# Nanobody variants against dynein light chain

The target is a eukaryotic dynein light chain, a small subunit of the dynein motor complex. The site spans one face of a helix, a neighbouring strand and loops, and the N-terminal segment.

Target sequence: MSKHHEFNINADMTKEMQEEARNLVIQAFETESLENGVASFVKREFQKKYKGIWHCVVGKNFGSFVTHEMKGYIYMTWGPLSILLWKTVT

Starting nanobody: QVQLQESGGGLVQPGGSLRLSCAASGFTFSKVAMYWVRQAPEKGLEWVSTIRKDGITTYYKDSVKGRFTVSRDNAKNTLYLQMNSLKPEDAAQYYCATFLREDGDYDAYRGQGTQVTVSS

In silico complex, binder last:
Amino acid sequence: MSKHHEFNINADMTKEMQEEARNLVIQAFETESLENGVASFVKREFQKKYKGIWHCVVGKNFGSFVTHEMKGYIYMTWGPLSILLWKTVT
Amino acid sequence: QVQLQESGGGLVQPGGSLRLSCAASGFTFSKVAMYWVRQAPEKGLEWVSTIRKDGITTYYKDSVKGRFTVSRDNAKNTLYLQMNSLKPEDAAQYYCATFLREDGDYDAYRGQGTQVTVSS
Repeated sequence: MSKHHEFNINADMTKEMQEEARNLVIQAFETESLENGVASFVKREFQKKYKGIWHCVVGKNFGSFVTHEMKGYIYMTWGPLSILLWKTVT
Repeated sequence: QVQLQESGGGLVQPGGSLRLSCAASGFTFSKVAMYWVRQAPEKGLEWVSTIRKDGITTYYKDSVKGRFTVSRDNAKNTLYLQMNSLKPEDAAQYYCATFLREDGDYDAYRGQGTQVTVSS
């Protein structure tokens, strides 16, 4: 089916939260012109809905390794973008 | 009803050119980004190119950059892909695609595709 060109997802996150993250990325890409605008939008909207302190990095190609809360991590690739969204350990 | 209809595929020699078209209807074409994806036999779908609604901001998979040009005509609801310097590895079924919001969530839509064959 279409999962390779839509999103490739590696996550420690509920399916509901993954779908919300996917929707926010698509929405951000449609409305923002720069990658940091996409990251800002996704972080702010996710933090509104799910509480806690979230961070988001958007780019074309990057390595990452972060410490995150349980059920608070997603890495996605979608078209030209790689997106990392995670919840800060408190 | 959302419809996407690809055309312009065919058989071409290596180094040749093809121009693909995608006719769109059933949604507001000028308000969404459009995507080209492709699928070779026994491989998954592969993203090729994206063009934003402004018709100016474009993105390409590295292996096609400099050879392919994506464009759109919002007045004609048509998406294009100009493919130059075609290689055997570009042979695939090519699809145009978009994401539209349905019932609060985005769903992916694509057409039936058009076949590009590059003879060696």

All structures and binding effects are computed, and none comes from experiment. Residues are numbered sequentially along each chain, not by an antibody scheme. Mutations are always in the binder, and each variant is built on and compared with the current lead, initially the starting nanobody.

## Y106V

Y106 in CDR3 lies against target N23, I26 and Q27, with backbone hydrogen bonds to R22 and N23. The valine variant is predicted to bind far worse. It has no reliable pose, but valine may be too short to cover this helical patch.

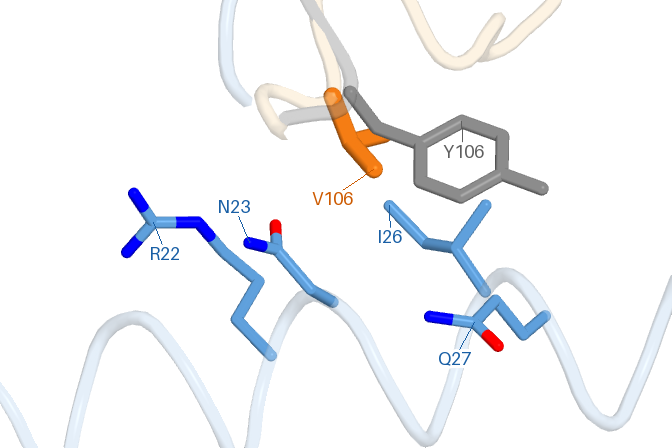
Y106V beside target R22, N23, I26 and Q27, with the old side chain gray, the new one orange and target residues blue. Dashes in these pictures mark polar contacts in a single prediction; the text goes by what most predictions agree on, which may be fewer bonds.

## A108E

A108 in CDR3 only grazes target R22. Predicted affinity increases with glutamate, and this variant becomes the current lead. E108 makes marginal contact with target K3, H5 and E6, too little to explain the gain.

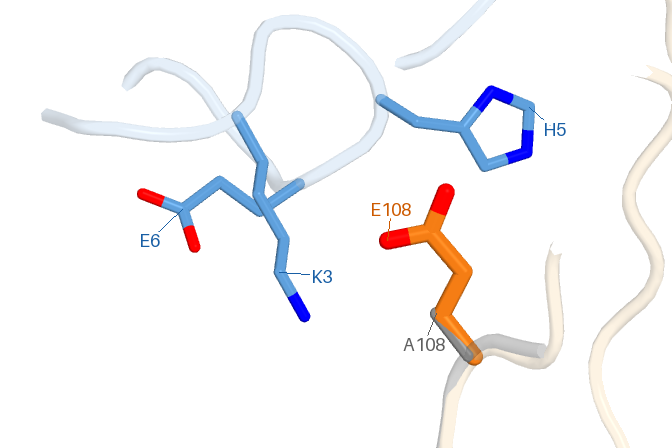
A108E with target K3, H5 and E6.

## V32I and R52Y

V32 in CDR1 brushes target E30. R52 in CDR2 hydrogen-bonds to the backbone of target F29 and E32 and rests against F29 and S33. The calculation strongly disfavors the pair and yields no dependable pose. Tyrosine probably cannot replace arginine's multiple hydrogen-bond donors, although neither mutation is tested alone.

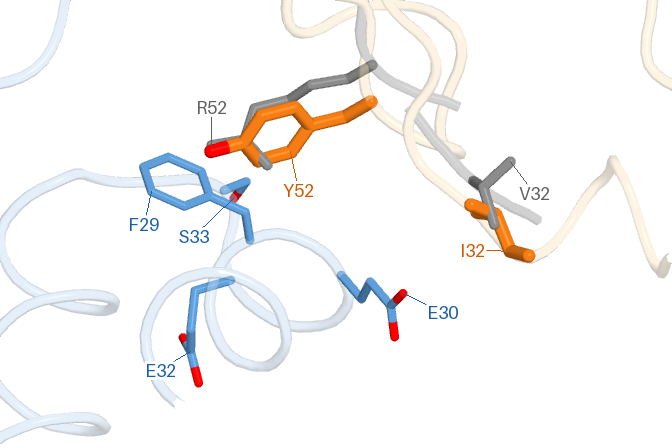
R52Y and V32I with target F29, E30, E32 and S33.

## A33F and F99Y

A33 in CDR1 touches target F29 and makes a backbone hydrogen bond to E30, while F99 in CDR3 contacts target I26 and W78. The predicted effect is positive, and both mutations are carried forward.

F33 keeps the backbone bond and spreads over target I26, F29, E30 and W78. Y99 retains its packing and adds a hydrogen bond to target E6. Binder Y35 also bonds to E6, giving up contact with target W78. Fuller hydrophobic coverage and the new polar bonds may both contribute.

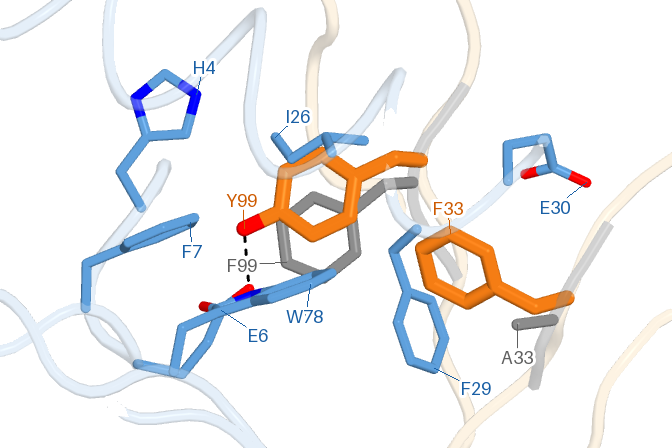
A33F and F99Y with target E6, I26, F29, E30 and W78.

## F33Y and Y59F

F33 covers target I26, F29, E30 and W78, and Y59 in CDR2 lies against target F29 and P80. Predicted binding is reduced. F59 keeps both contacts, whereas Y33 loses target I26. A hydroxyl may suit that hydrophobic patch poorly, though Y59F could share the cost.

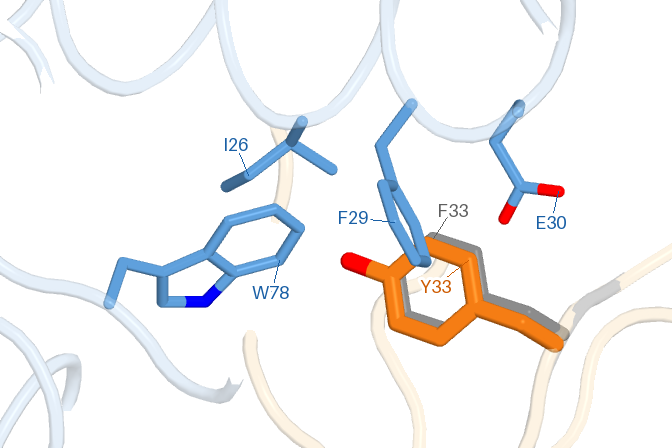
F33Y with target I26, F29, E30 and W78.

## K53R and D105E

K53 in CDR2 skims target E30, and D105 in CDR3 hydrogen-bonds to target N23. Predicted binding is essentially unchanged, so the current lead stays. R53 remains peripheral, while E105 loses the bond and sits near the like-charged target E19. That bond therefore seems to contribute little.

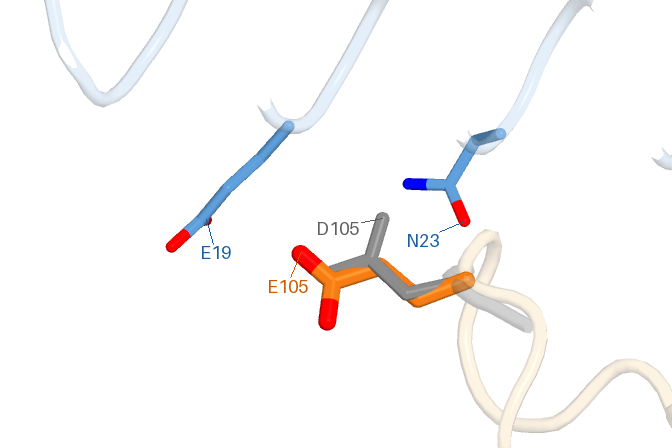
D105E with target E19 and N23.

## Y59K

The ring of Y59 rests on target F29 and P80. With lysine, predicted affinity decreases sharply. K59 finds no stable partner, and binder F33 loses its backbone bond to target E30. A flexible, charged chain is probably a poor substitute for a ring against these nonpolar residues.

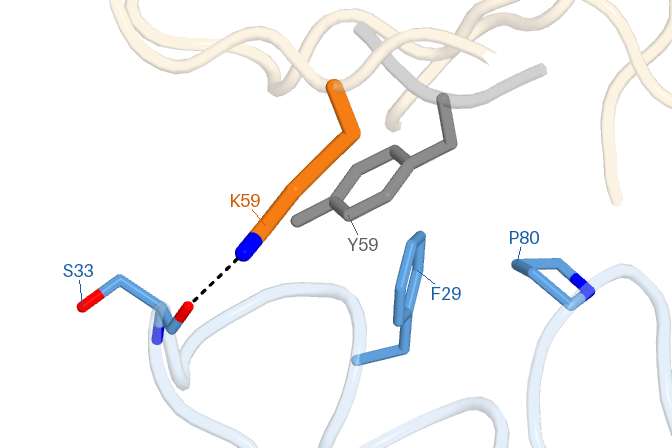
Y59K with target F29, S33 and P80.

## F33Y and Y59L

F33 and Y59 share target F29, with F33 also reaching I26, E30 and W78, and Y59 reaching P80. This variant is predicted to bind much worse. Y33 again loses target I26, L59 exchanges target P80 for L34, and binder Y35 loses its bond to target E6. The penalty exceeds that of F33Y with Y59F, suggesting that position 59 prefers an aromatic ring.

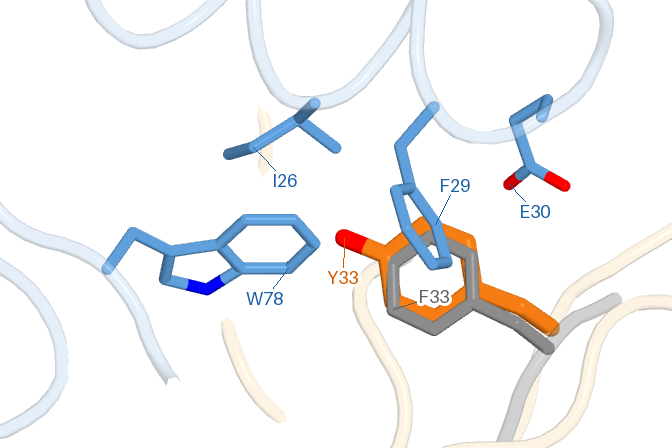
F33Y with target I26, F29, E30 and W78.

## Y106L and E108A

In the current lead, Y106 contacts target I26 and Q27 and makes backbone hydrogen bonds to H4 and N23. E108 lies against the like-charged target E6. The calculation favors this pair, which becomes the current lead.

L106 keeps the helix packing without the backbone bonds, and A108 meets target H4. Binder Y99 gains a hydrogen bond to target W78, and framework R110 gains one to target H4. Relief of charge repulsion may help, but glutamate is the favored residue in the starting background, so neither mutation can take sole credit.

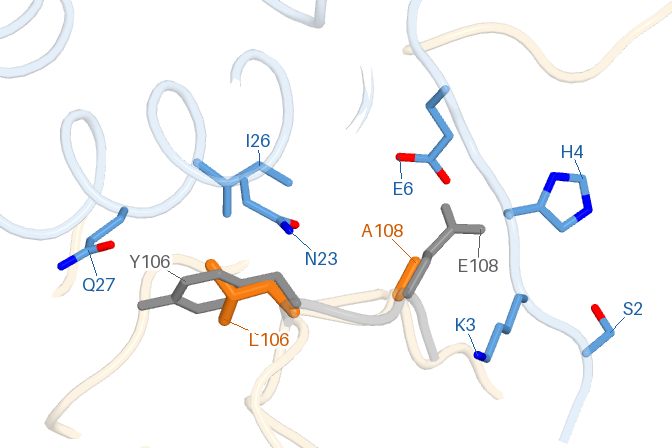
Y106L and E108A with target H4, E6, N23, I26 and Q27.

## Y99D and A108L

Y99 hydrogen-bonds to target E6 and W78 and packs against I26 and W78, while A108 touches target H4. The predicted effect is strongly negative, and no trustworthy pose emerges. Aspartate would remove the ring and put negative charge near target E6, though the bulkier leucine may also interfere.

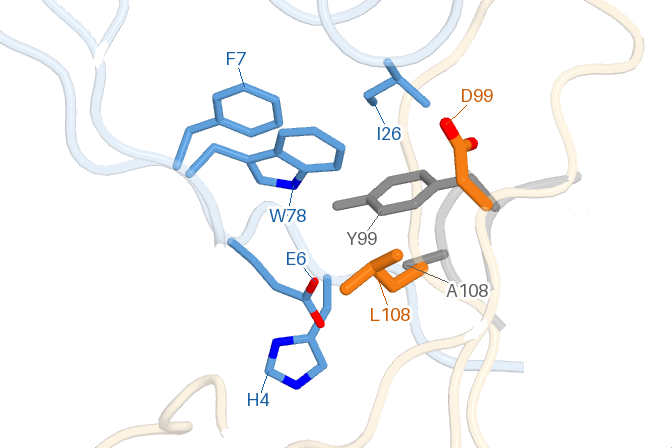
Y99D and A108L laid onto the earlier design's pose, with target H4, E6, I26 and W78.

## Y35F and K53E

Y35 in CDR1 hydrogen-bonds to target E6, and K53 lightly touches target E30. Predicted binding is greatly reduced, leaving the binder's placement uncertain. Loss of the hydroxyl and a new acid near target E30 are both plausible causes.

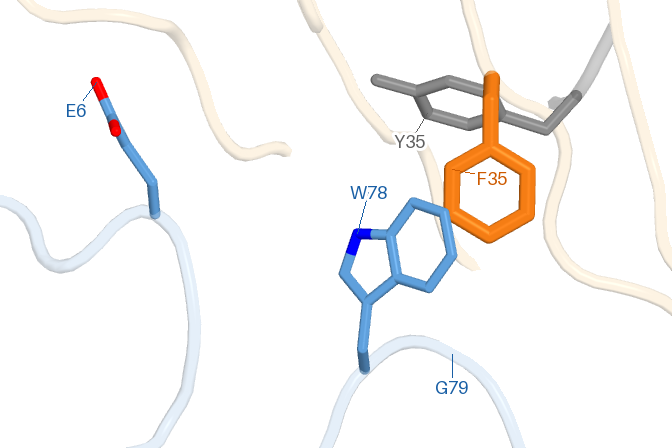
Y35F with target E6, W78 and G79.

## F33A and Y99F

F33 and Y99 both cover target I26 and W78, and Y99 hydrogen-bonds to target E6 and W78. Restoring the starting residues is heavily disfavored by the calculation. No reliable pose results, but the outcome fits the earlier gain from a ring at 33 together with a hydroxyl at 99.

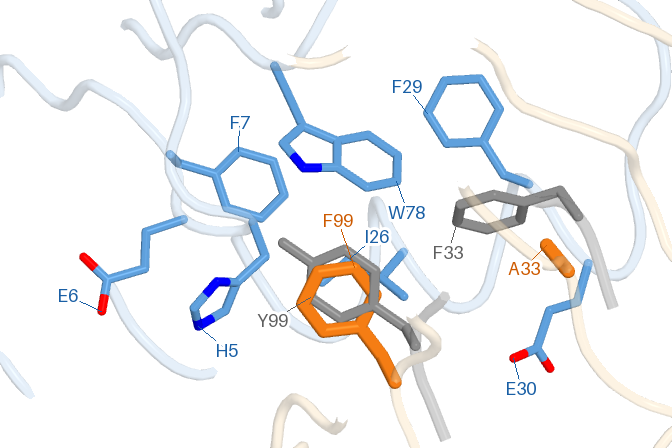
F33A and Y99F with target E6, I26, F29, E30 and W78.

## F33V and D107W

F33 sits among target I26, F29, E30 and W78, and D107 in CDR3 forms a salt bridge with target K3. Predicted affinity decreases steeply, and the complex cannot be modelled with confidence. Reduced hydrophobic coverage, removal of the charge pair, or both may be responsible.

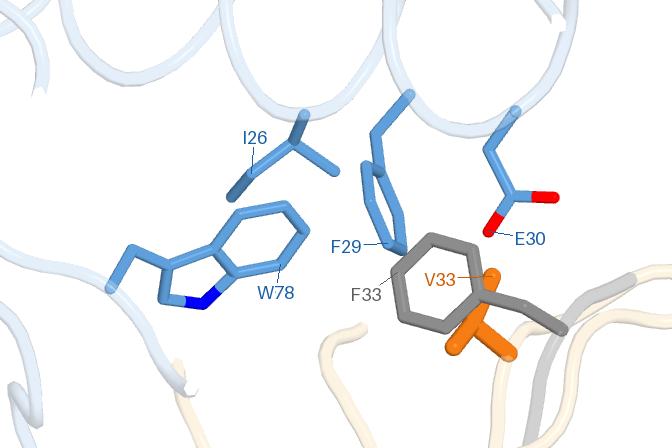
F33V with target I26, F29, E30 and W78.

## F33A and D105S

F33 bridges the target helix and W78, whereas D105 now only grazes target N23. The variant is predicted to bind far worse. A33 keeps just the backbone bond to target E30, S105 has no lasting contact, and binder Y35 shifts from target E6 to E30 and W78. Because position 105 tolerates glutamate, the missing ring is the likelier cause.

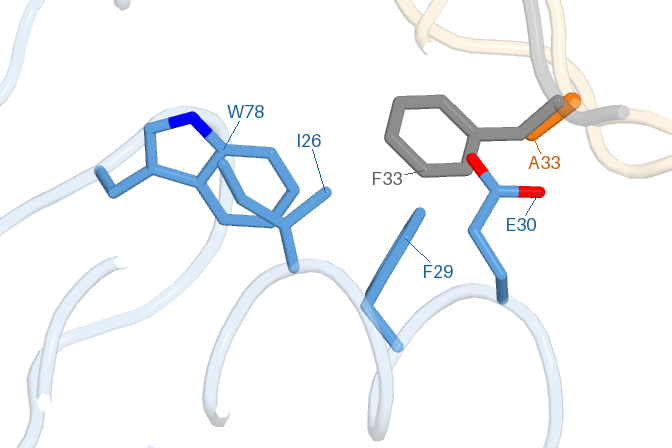
F33A with target I26, F29, E30 and W78.

## L106I and Y109M

In CDR3, L106 contacts target I26 and Q27, and Y109 contacts target M1. The predicted effect is about neutral, and the current lead is retained. Both new residues keep those partners, although binder A108 loses target H4. These positions appear to accept some hydrophobic alternatives.

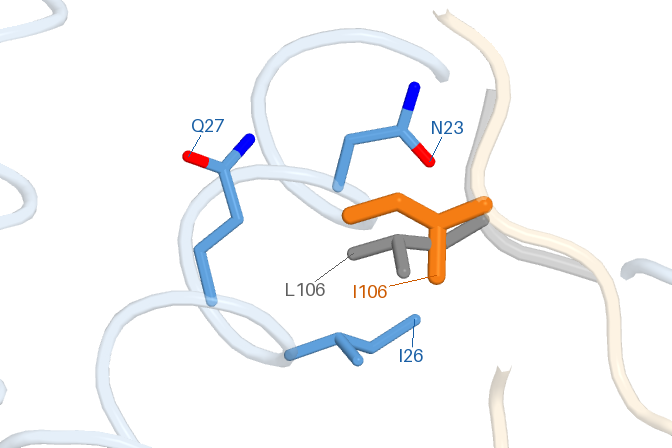
L106I with target N23, I26 and Q27.

## V32R and D105G

V32 and D105 make only glancing contact with target E30 and N23, respectively. Predicted affinity stays about level, and neither mutation is kept. R32 forms a salt bridge with target E30 and G105 remains marginal, while binder A108 loses its packing and R110 its hydrogen bond to target H4. These changes may offset each other.

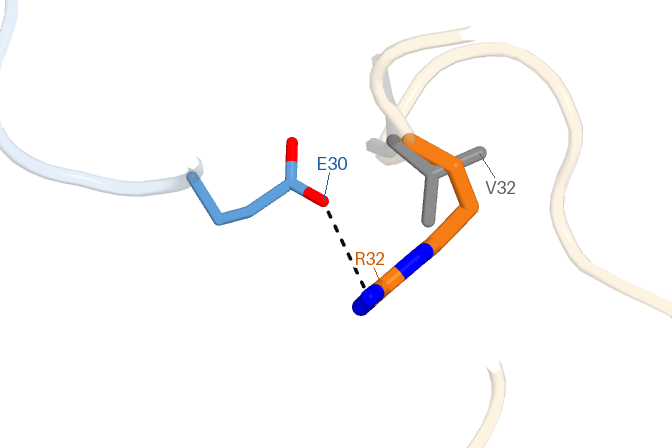
V32R with target E30.

## Y35K and R52K

Y35 hydrogen-bonds to target E6, and R52 to the backbone of target F29 and E32. The calculation strongly disfavors the two lysines and gives no convincing pose. Positive charge alone apparently cannot replace the shape and bonding geometry of at least one original residue.

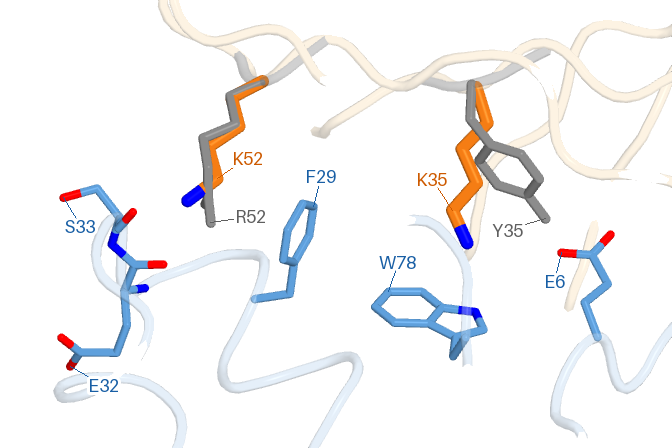
Y35K and R52K laid onto the earlier design's pose, with target E6, F29, E32, S33 and W78.

## F33R and T50S

F33 covers target I26, F29, E30 and W78, and T50 in CDR2 also touches target F29. Predicted binding is severely reduced, with no well-defined pose. Arginine probably fits the hydrophobic patch poorly despite nearby target E30, and losing threonine's methyl group may add to the cost.

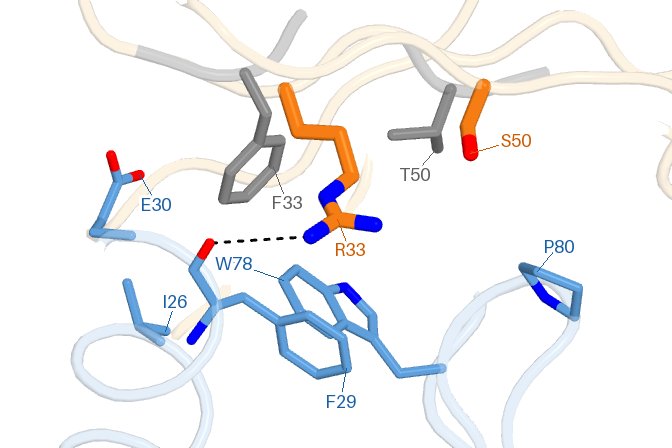
F33R and T50S with target I26, F29, E30, W78 and P80.

## Y99N

Y99 links target E6, I26 and W78 through packing and hydrogen bonds. Asparagine has a large negative predicted effect. N99 keeps only the contact with target I26, suggesting that it is too short to reach the hydrogen-bond partners or cover the tryptophan.

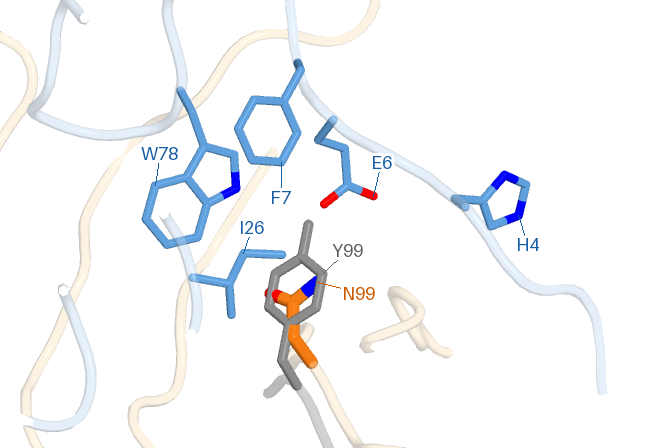
Y99N with target H4, E6, F7, I26 and W78.

## Final design and target preferences

The best design carries A33F, F99Y and Y106L, with position 108 back at alanine. It is predicted to bind far better than the start, and its interface is modelled with confidence.

Final sequence: QVQLQESGGGLVQPGGSLRLSCAASGFTFSKVFMYWVRQAPEKGLEWVSTIRKDGITTYYKDSVKGRFTVSRDNAKNTLYLQMNSLKPEDAAQYYCATYLREDGDLDAYRGQGTQVTVSS

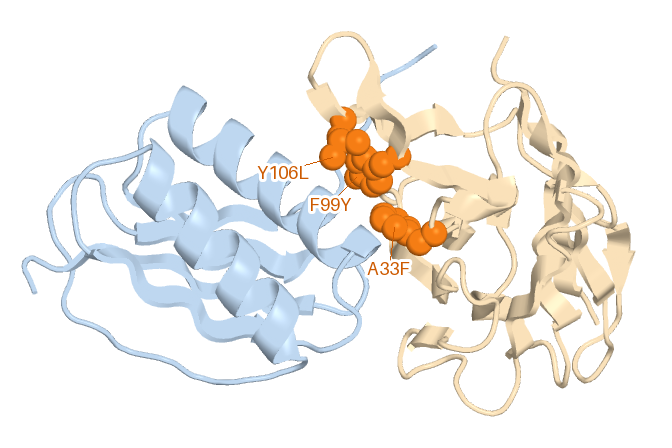
The final complex, with the target pale blue, the binder pale orange and side chains that differ from the start as orange spheres.

The predictions favor aromatic coverage of target I26, F29, W78 and P80. Phenylalanine suits binder position 33, a ring suits 59, and tyrosine at 99 combines packing with hydrogen bonds to target E6 and W78. At 106, leucine or isoleucine covers target I26 and Q27, whereas valine is disfavored in the starting background.

Around this core, the predictions favor keeping binder Y35 for target E6, R52 for the target backbone at F29 and E32, and D107 for target K3, although that evidence comes from paired mutations. Framework W47 against target G79 and P80, and D62 paired with target K60, also belong to the modelled interface but are not varied.

Binder position 105 appears tolerant, and the variant with an extra salt bridge from 32 shows no net predicted gain. The changes to avoid, according to the calculation, are small, charged or hydroxyl-bearing residues at 33, nonaromatic residues at 59, and short polar residues at 99.